Mutating a nanobody against a putative sterol carrier protein from Yoonia

This site on a putative sterol carrier protein from Yoonia poses a problem of mixed chemistry. Its helices present flexible methionines and other nonpolar side chains, while the neighbouring strands present lysines and polar backbone groups. A binder has to cover the greasy surface without leaving buried polar groups unpaired. All structures and binding effects described here are computed predictions, not measurements.

Target sequence: MVDLLQRGVDHAPLAGSLKFDSGDDGVIILEDQTVSTVDRDTDCTIKITAPNMAKLIKGKLNPMTGVMTGKLKVSGDARIALKLGELLKS

Starting nanobody (VHH): QVQLVESGGGLVQAGGSLTLSCVASGRTSSIQGMGWFRQAPGKEREFVAAIFLVDGTTNYADSVKGRFTISRDDAKNTVYLQMNSLKPEETAVYYCAAQKELTPPGDPGNYDYWGQGTQVTVSS

A model of the two together, with the target as the first chain:
């Protein structure tokens, strides 16, 4: 999971900071070209279970379908989440 | 803190049209989505329509699809509900609501801010 995200941001840095928050399973934070598992405040938060995050990153879960079905929730600057969705499609 | 103020309600004949407006003020940059709910006397508050502000994605209750349209004017922090071909059973108080997270739009529990409502009465 971290390796896939790291390869993504190496090619196209994310503007701003984004947290995937999986609750007890921990967090993954993206900022610029870095990937971290140490929790902190970020510009955007996606609340998602680890299995659904794997599907999202592998392109097996459509981001807006995920919101509509409650598989993920977005808070903060949602434009960052949309930009990540664009990067993961390519 | 966000305040929501609805307007445009009133009395209309069956088959008629109304446009509702909802103006948001306060910390509006925290709002991810806005929607409309309605509540008839003795009934639960029910979902009507919603729009996600980040990309304009819309969602409608099945009962209003094709007759109601939700839209927005970001410059005015305003969301509109165009209601066409109104039916007497659509008589209700219509509430504007806003959510701080992008979450399923049909559940009133997913909304953090609510207006005081505007009455719509559809006469037969």
């Amino acid at each position: 999971m971290v390796d896939l995200l790291q390869r993504g941001v190496d090619h196209a840095p994310l503007a701003g900071s984004l947290k995937f928050d999986s609750g007890d399973d921990g967090v993954i934070i993206l900022e610029d070209q870095t990937v971290s598992t140490v929790d902190r405040d970020t510009d955007c938060t996606i609340k998602i279970t680890a299995p659904n995050m794997a599907k999202l990153i592998k392109g097996k879960l459509n981001p807006m379908t995920g919101v509509m079905t409650g598989k993920l929730k977005v808070s903060g600057d949602a434009r960052i989440a949309l930009k990540l969705g664009e990067l993961l499609k390519s | 803190q966000v305040q929501l103020v609805e307007s445009g309600g009133g009395l209309v004949q069956a088959g008629g049209s109304l446009t509702l407006s909802c103006v948001a003020s306060g910390r509006t940059s925290s709002i991810q989505g806005m929607g409309w709910f309605r509540q008839a006397p003795g009934k639960e508050r029910e979902f009507v329509a919603a729009i996600f502000l980040v990309d304009g994605t819309t969602n409608y209750a099945d009962s209003v699809k094709g007759r109601f349209t939700i839209s927005r004017d970001d410059a005015k922090n305003t969301v509109y509900l165009q209601m066409n071909s109104l039916k007497p059973e659509e008589t209700a108080v219509y509430y504007c609501a806003a959510q701080k997270e992008l979450t399923p739009p049909g559940d009133p529990g997913n909304y953090d801010y609510w207006g005081q409502g505007t009455q719509v009465t559809v006469s037969s």

Numbering runs sequentially along each chain, not by an antibody scheme, and residues belong to the binder unless assigned to the target.

In the starting model, CDR2 covers the helices: F52 lies against target M64, V67 and M68, and V54 against target A78, R79 and L82. CDR3 reaches the strands, where E101 forms a salt bridge with target K47 and L102 shares a backbone hydrogen bond with target V74. Each trial mutates the incumbent, the best design so far, and is compared with it.

Trial 1. Q32N, in CDR1, is predicted to improve binding and enters the incumbent. Both amides hydrogen-bond to the backbone of target G76. Asparagine is one methylene shorter, so it may make that bond with less flexibility to give up.

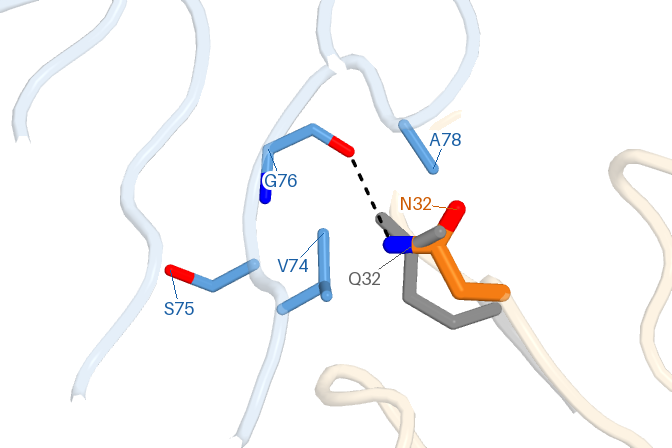
Q32N beside target V74, S75, G76 and A78, with the old side chain gray, the new one orange and target residues blue. Throughout, dashed lines are the polar contacts of just the one model drawn; some don't hold up in repeat predictions, and the text doesn't count them.

Trial 2. F52K with L102M ranks far worse and is discarded. F52 and L102 normally share target V67, bridging the helical patch and the strand, but the mutant cannot be placed reliably on the target. A charge among nonpolar side chains is a plausible cause, although the mutations are not separated.

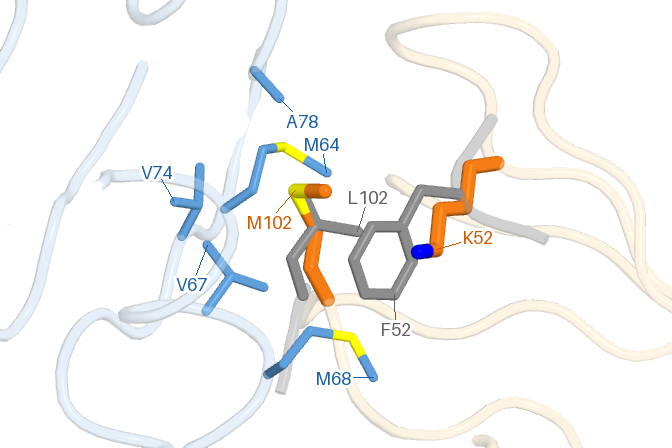
F52K and L102M with target M64, V67, M68, V74 and A78.

Trial 3. With T57E in CDR2 and P104W in CDR3, predicted binding is reduced, and neither is kept. Position 57 loses its slight contact with target M68. W104 retains target M68 and gains a backbone hydrogen bond to target V67, but leaves target G70. E101 gains packing on target K47, while L102 loses its packing on target V74, suggesting a shifted loop.

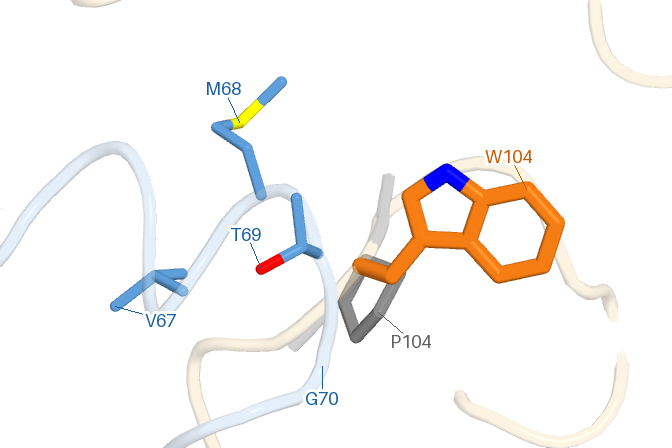
P104W with target V67, M68, T69 and G70.

Trial 4. S29F in CDR1 and G106R in CDR3 are together predicted to be beneficial, and both are carried forward. Neither position holds a persistent target contact before or after, so the contacts do not explain the gain.

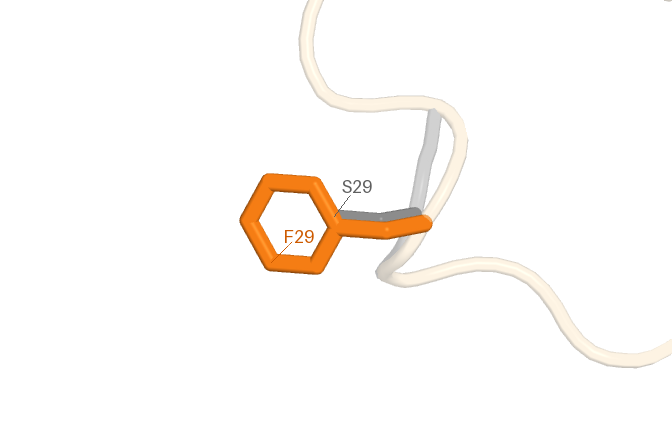
S29F, with no target residue near enough to draw.

Trial 5. T57A plus T103S ranks worse, leaving the incumbent in place. T57 grazes target M64 and M68, whereas alanine reaches only the former. In CDR3, serine preserves threonine's contact with target K73, which E101 now also meets. The visible loss is at position 57, but this pair alone cannot assign the cost.

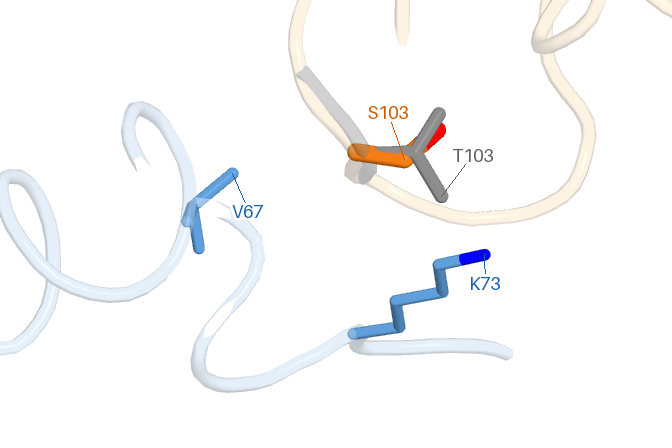
T103S beside target V67 and K73.

Trial 6. V54M with K100L is predicted to impair binding and is dropped. M54 keeps target A78 and L82 but exchanges target R79 for M64. In CDR3, L100 remains peripheral, brushing target S75 as well as V74. Added packing between E101 and target K73 evidently does not compensate.

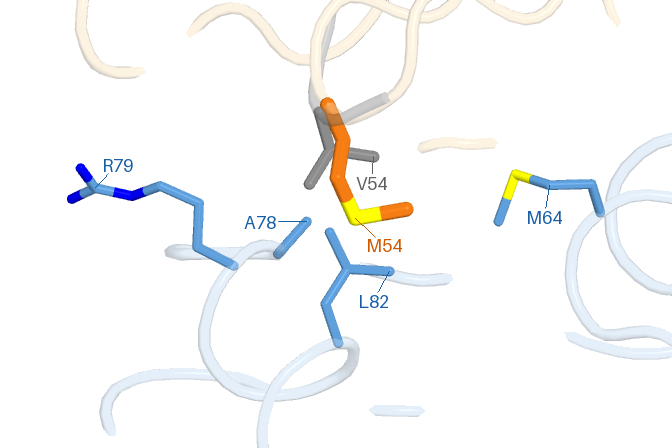
V54M among target M64, A78, R79 and L82.

Trial 7. V54M alone also ranks worse, so valine stays. Methionine rests against target A78 and L82 but again loses target R79. Compact, branched valine may fit this helical surface better than a long, flexible chain.

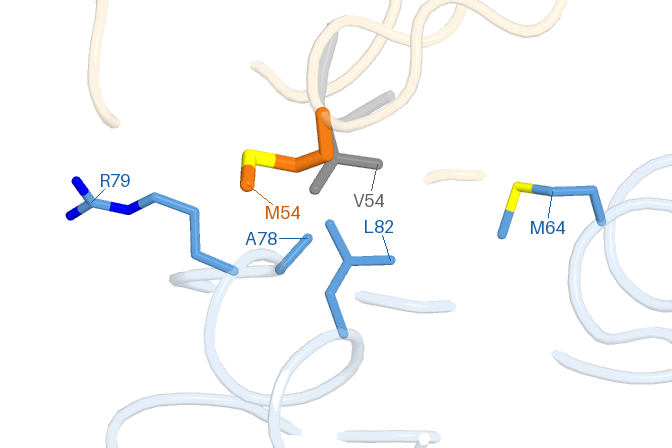
V54M facing target M64, A78, R79 and L82.

Trial 8. V54M combined with D55N leaves predicted binding essentially unchanged, and the incumbent stands. M54 contacts target M64, A78 and L82. Next door, D55 packs against target M64, while N55 only skims target M64 and L82. Comparison with trial 7 suggests that asparagine offsets the methionine's cost, though it need not help beside valine.

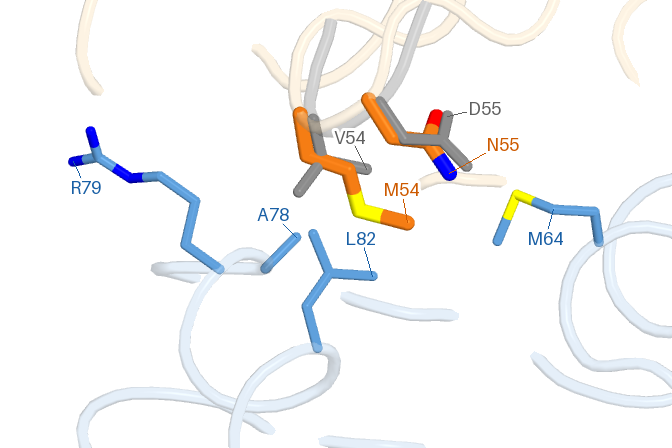
V54M and D55N with target M64, A78, R79 and L82.

Trial 9. T103S by itself is predicted to be neutral and is not adopted. Serine still lies against target K73, and E101 adds packing on target K47 and K73. The threonine methyl appears dispensable.

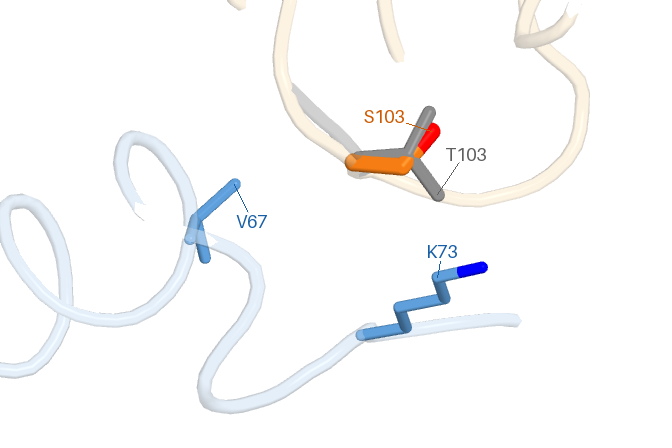
T103S with target V67 and K73.

Trial 10. T57A by itself is predicted to be severely damaging and is rejected. Light contacts with target M64 and M68 give way to no lasting contact. This points to T57A as the liability in trial 5, although such faint contacts hardly explain the size of the penalty.

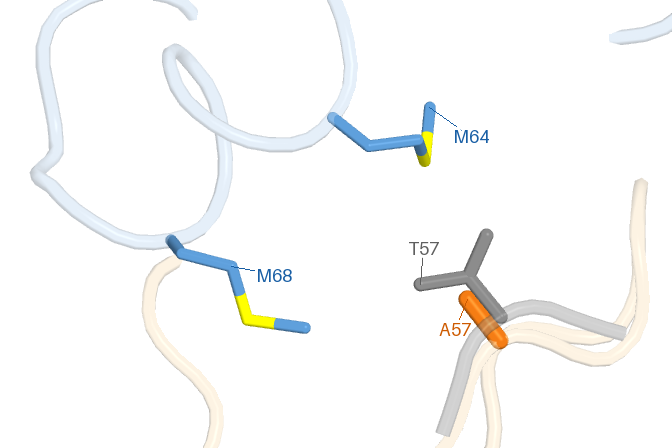
T57A near target M64 and M68.

Trial 11. With V54L and P104G, predicted binding is greatly reduced, and both are discarded. Leucine keeps all of valine's partners. Glycine trades proline's packing on target M68 and G70 for a backbone hydrogen bond to target V67, and T103 gains a bond to the backbone of target L72. Meanwhile, N32 loses its bond to target G76, and N59 and L102 lose their packing on target M68 and V74, respectively. A looser CDR3, a bulkier residue 54, or both may displace the binder.

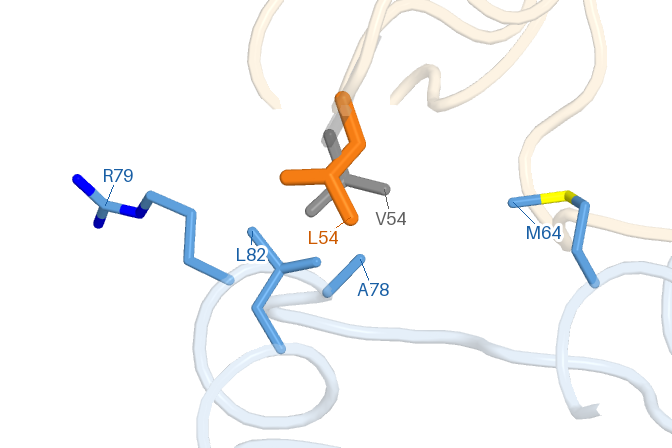
V54L with target M64, A78, R79 and L82.

Trial 12. T57I is predicted to be deleterious, so threonine remains. Isoleucine makes fuller contact with target M64 but no longer brushes target M68. Since alanine and isoleucine both rank below it, threonine's combination of small size and a hydroxyl may matter.

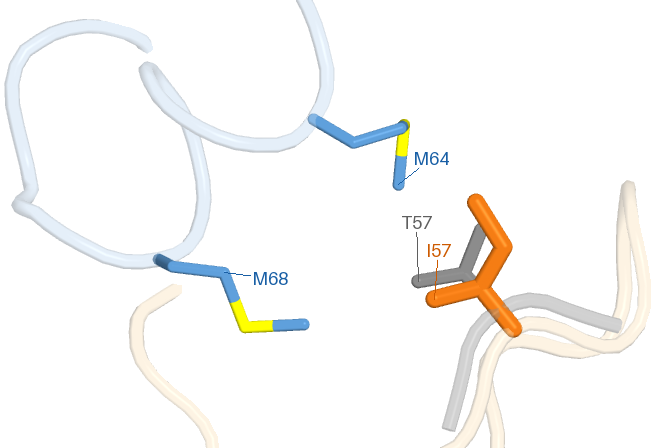
T57I beside target M64 and M68.

Trial 13. Q99M with T103S, both in CDR3, ranks better and becomes the incumbent. Residue 99 makes no stable target contact in either form. S103 now only grazes target V67 and K73, while E101 gains packing on target K47 and K73. T103S alone is neutral with the same E101 gains, so Q99M probably contributes, perhaps by shaping the loop.

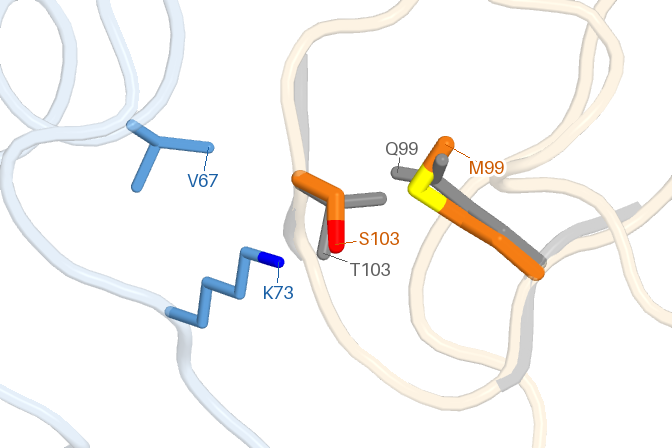
Q99M and T103S with target V67 and K73.

Trial 14. P104V is predicted to be tolerated, without a gain, and proline is retained. Firm contact with target M68 and G70 becomes glancing contact along target V67 to G70. S103 settles against target K73, while T57 loses the packing it now has on target M64. These shifts may roughly cancel.

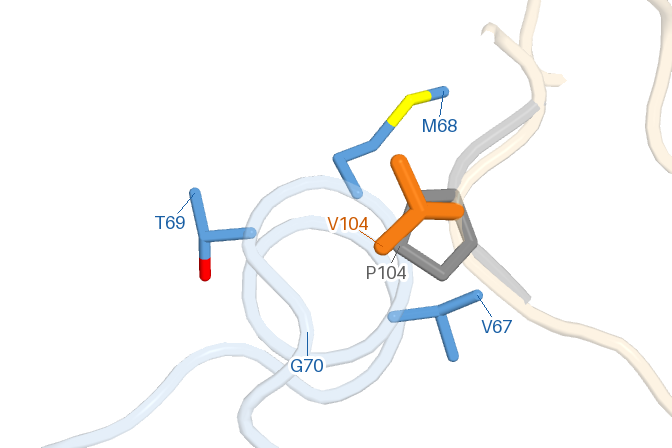
P104V alongside target V67, M68, T69 and G70.

Trial 15. D55E with S103R is predicted to impair binding sharply and is not kept. E55 adds target L82 to the existing contact with target M64. R103 presses against target K73, bringing positive charges together, and E101 loses its packing on target K47. Repulsion is a likely contributor, though neither mutation is isolated.

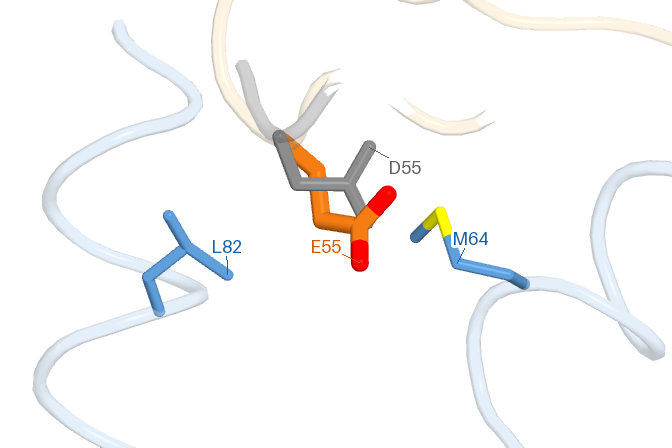
D55E with target M64 and L82.

Trial 16. F52L with L102P ranks far worse, and the incumbent holds. No dependable binding geometry emerges, so new contacts cannot be read. Leucine removes the aromatic ring from the methionine patch, and proline lacks the backbone NH that pairing with target V74 may require. Either could be responsible.

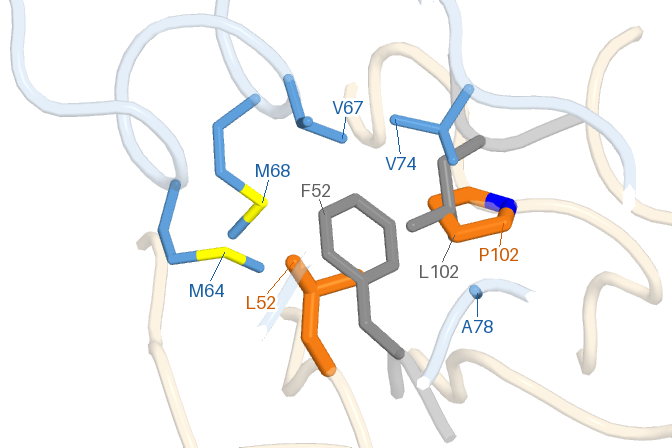
F52L and L102P with target M64, V67, M68, V74 and A78.

The best design comes from trial 13 and carries S29F, Q32N, Q99M, T103S and G106R. It ranks far better than the start, and its interface is predicted with confidence.

Final sequence: QVQLVESGGGLVQAGGSLTLSCVASGRTFSINGMGWFRQAPGKEREFVAAIFLVDGTTNYADSVKGRFTISRDDAKNTVYLQMNSLKPEETAVYYCAAMKELSPPRDPGNYDYWGQGTQVTVSS

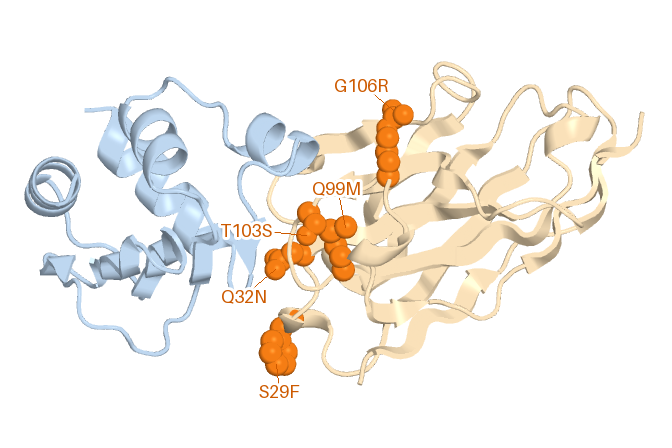
The final complex, with the target pale blue, the binder pale orange and side chains that differ from the start as orange spheres.

Over the target's helices, the predictions favor closely fitted nonpolar side chains: aromatic F52 on target M64, V67 and M68, and compact V54 on target A78, R79 and L82. Small, polar T57 borders target M64 alongside D55, while N59, P104 and P105 surround target M68. Valine is also tolerated at position 104.

Around the strands, they favor a short amide at position 32 for the backbone of target G76, acidic E101 for target K47, L102 for packing and backbone pairing with target V74, and serine or threonine at 103. F29, M99 and R106 arrive in beneficial pairs despite lacking steady contacts.

The predictions argue against alanine or isoleucine at 57, methionine alone at 54, and replacing F52 and L102 together. On the weaker evidence of paired mutations, they also disfavor glycine or tryptophan at 104 and a positive charge beside target K73.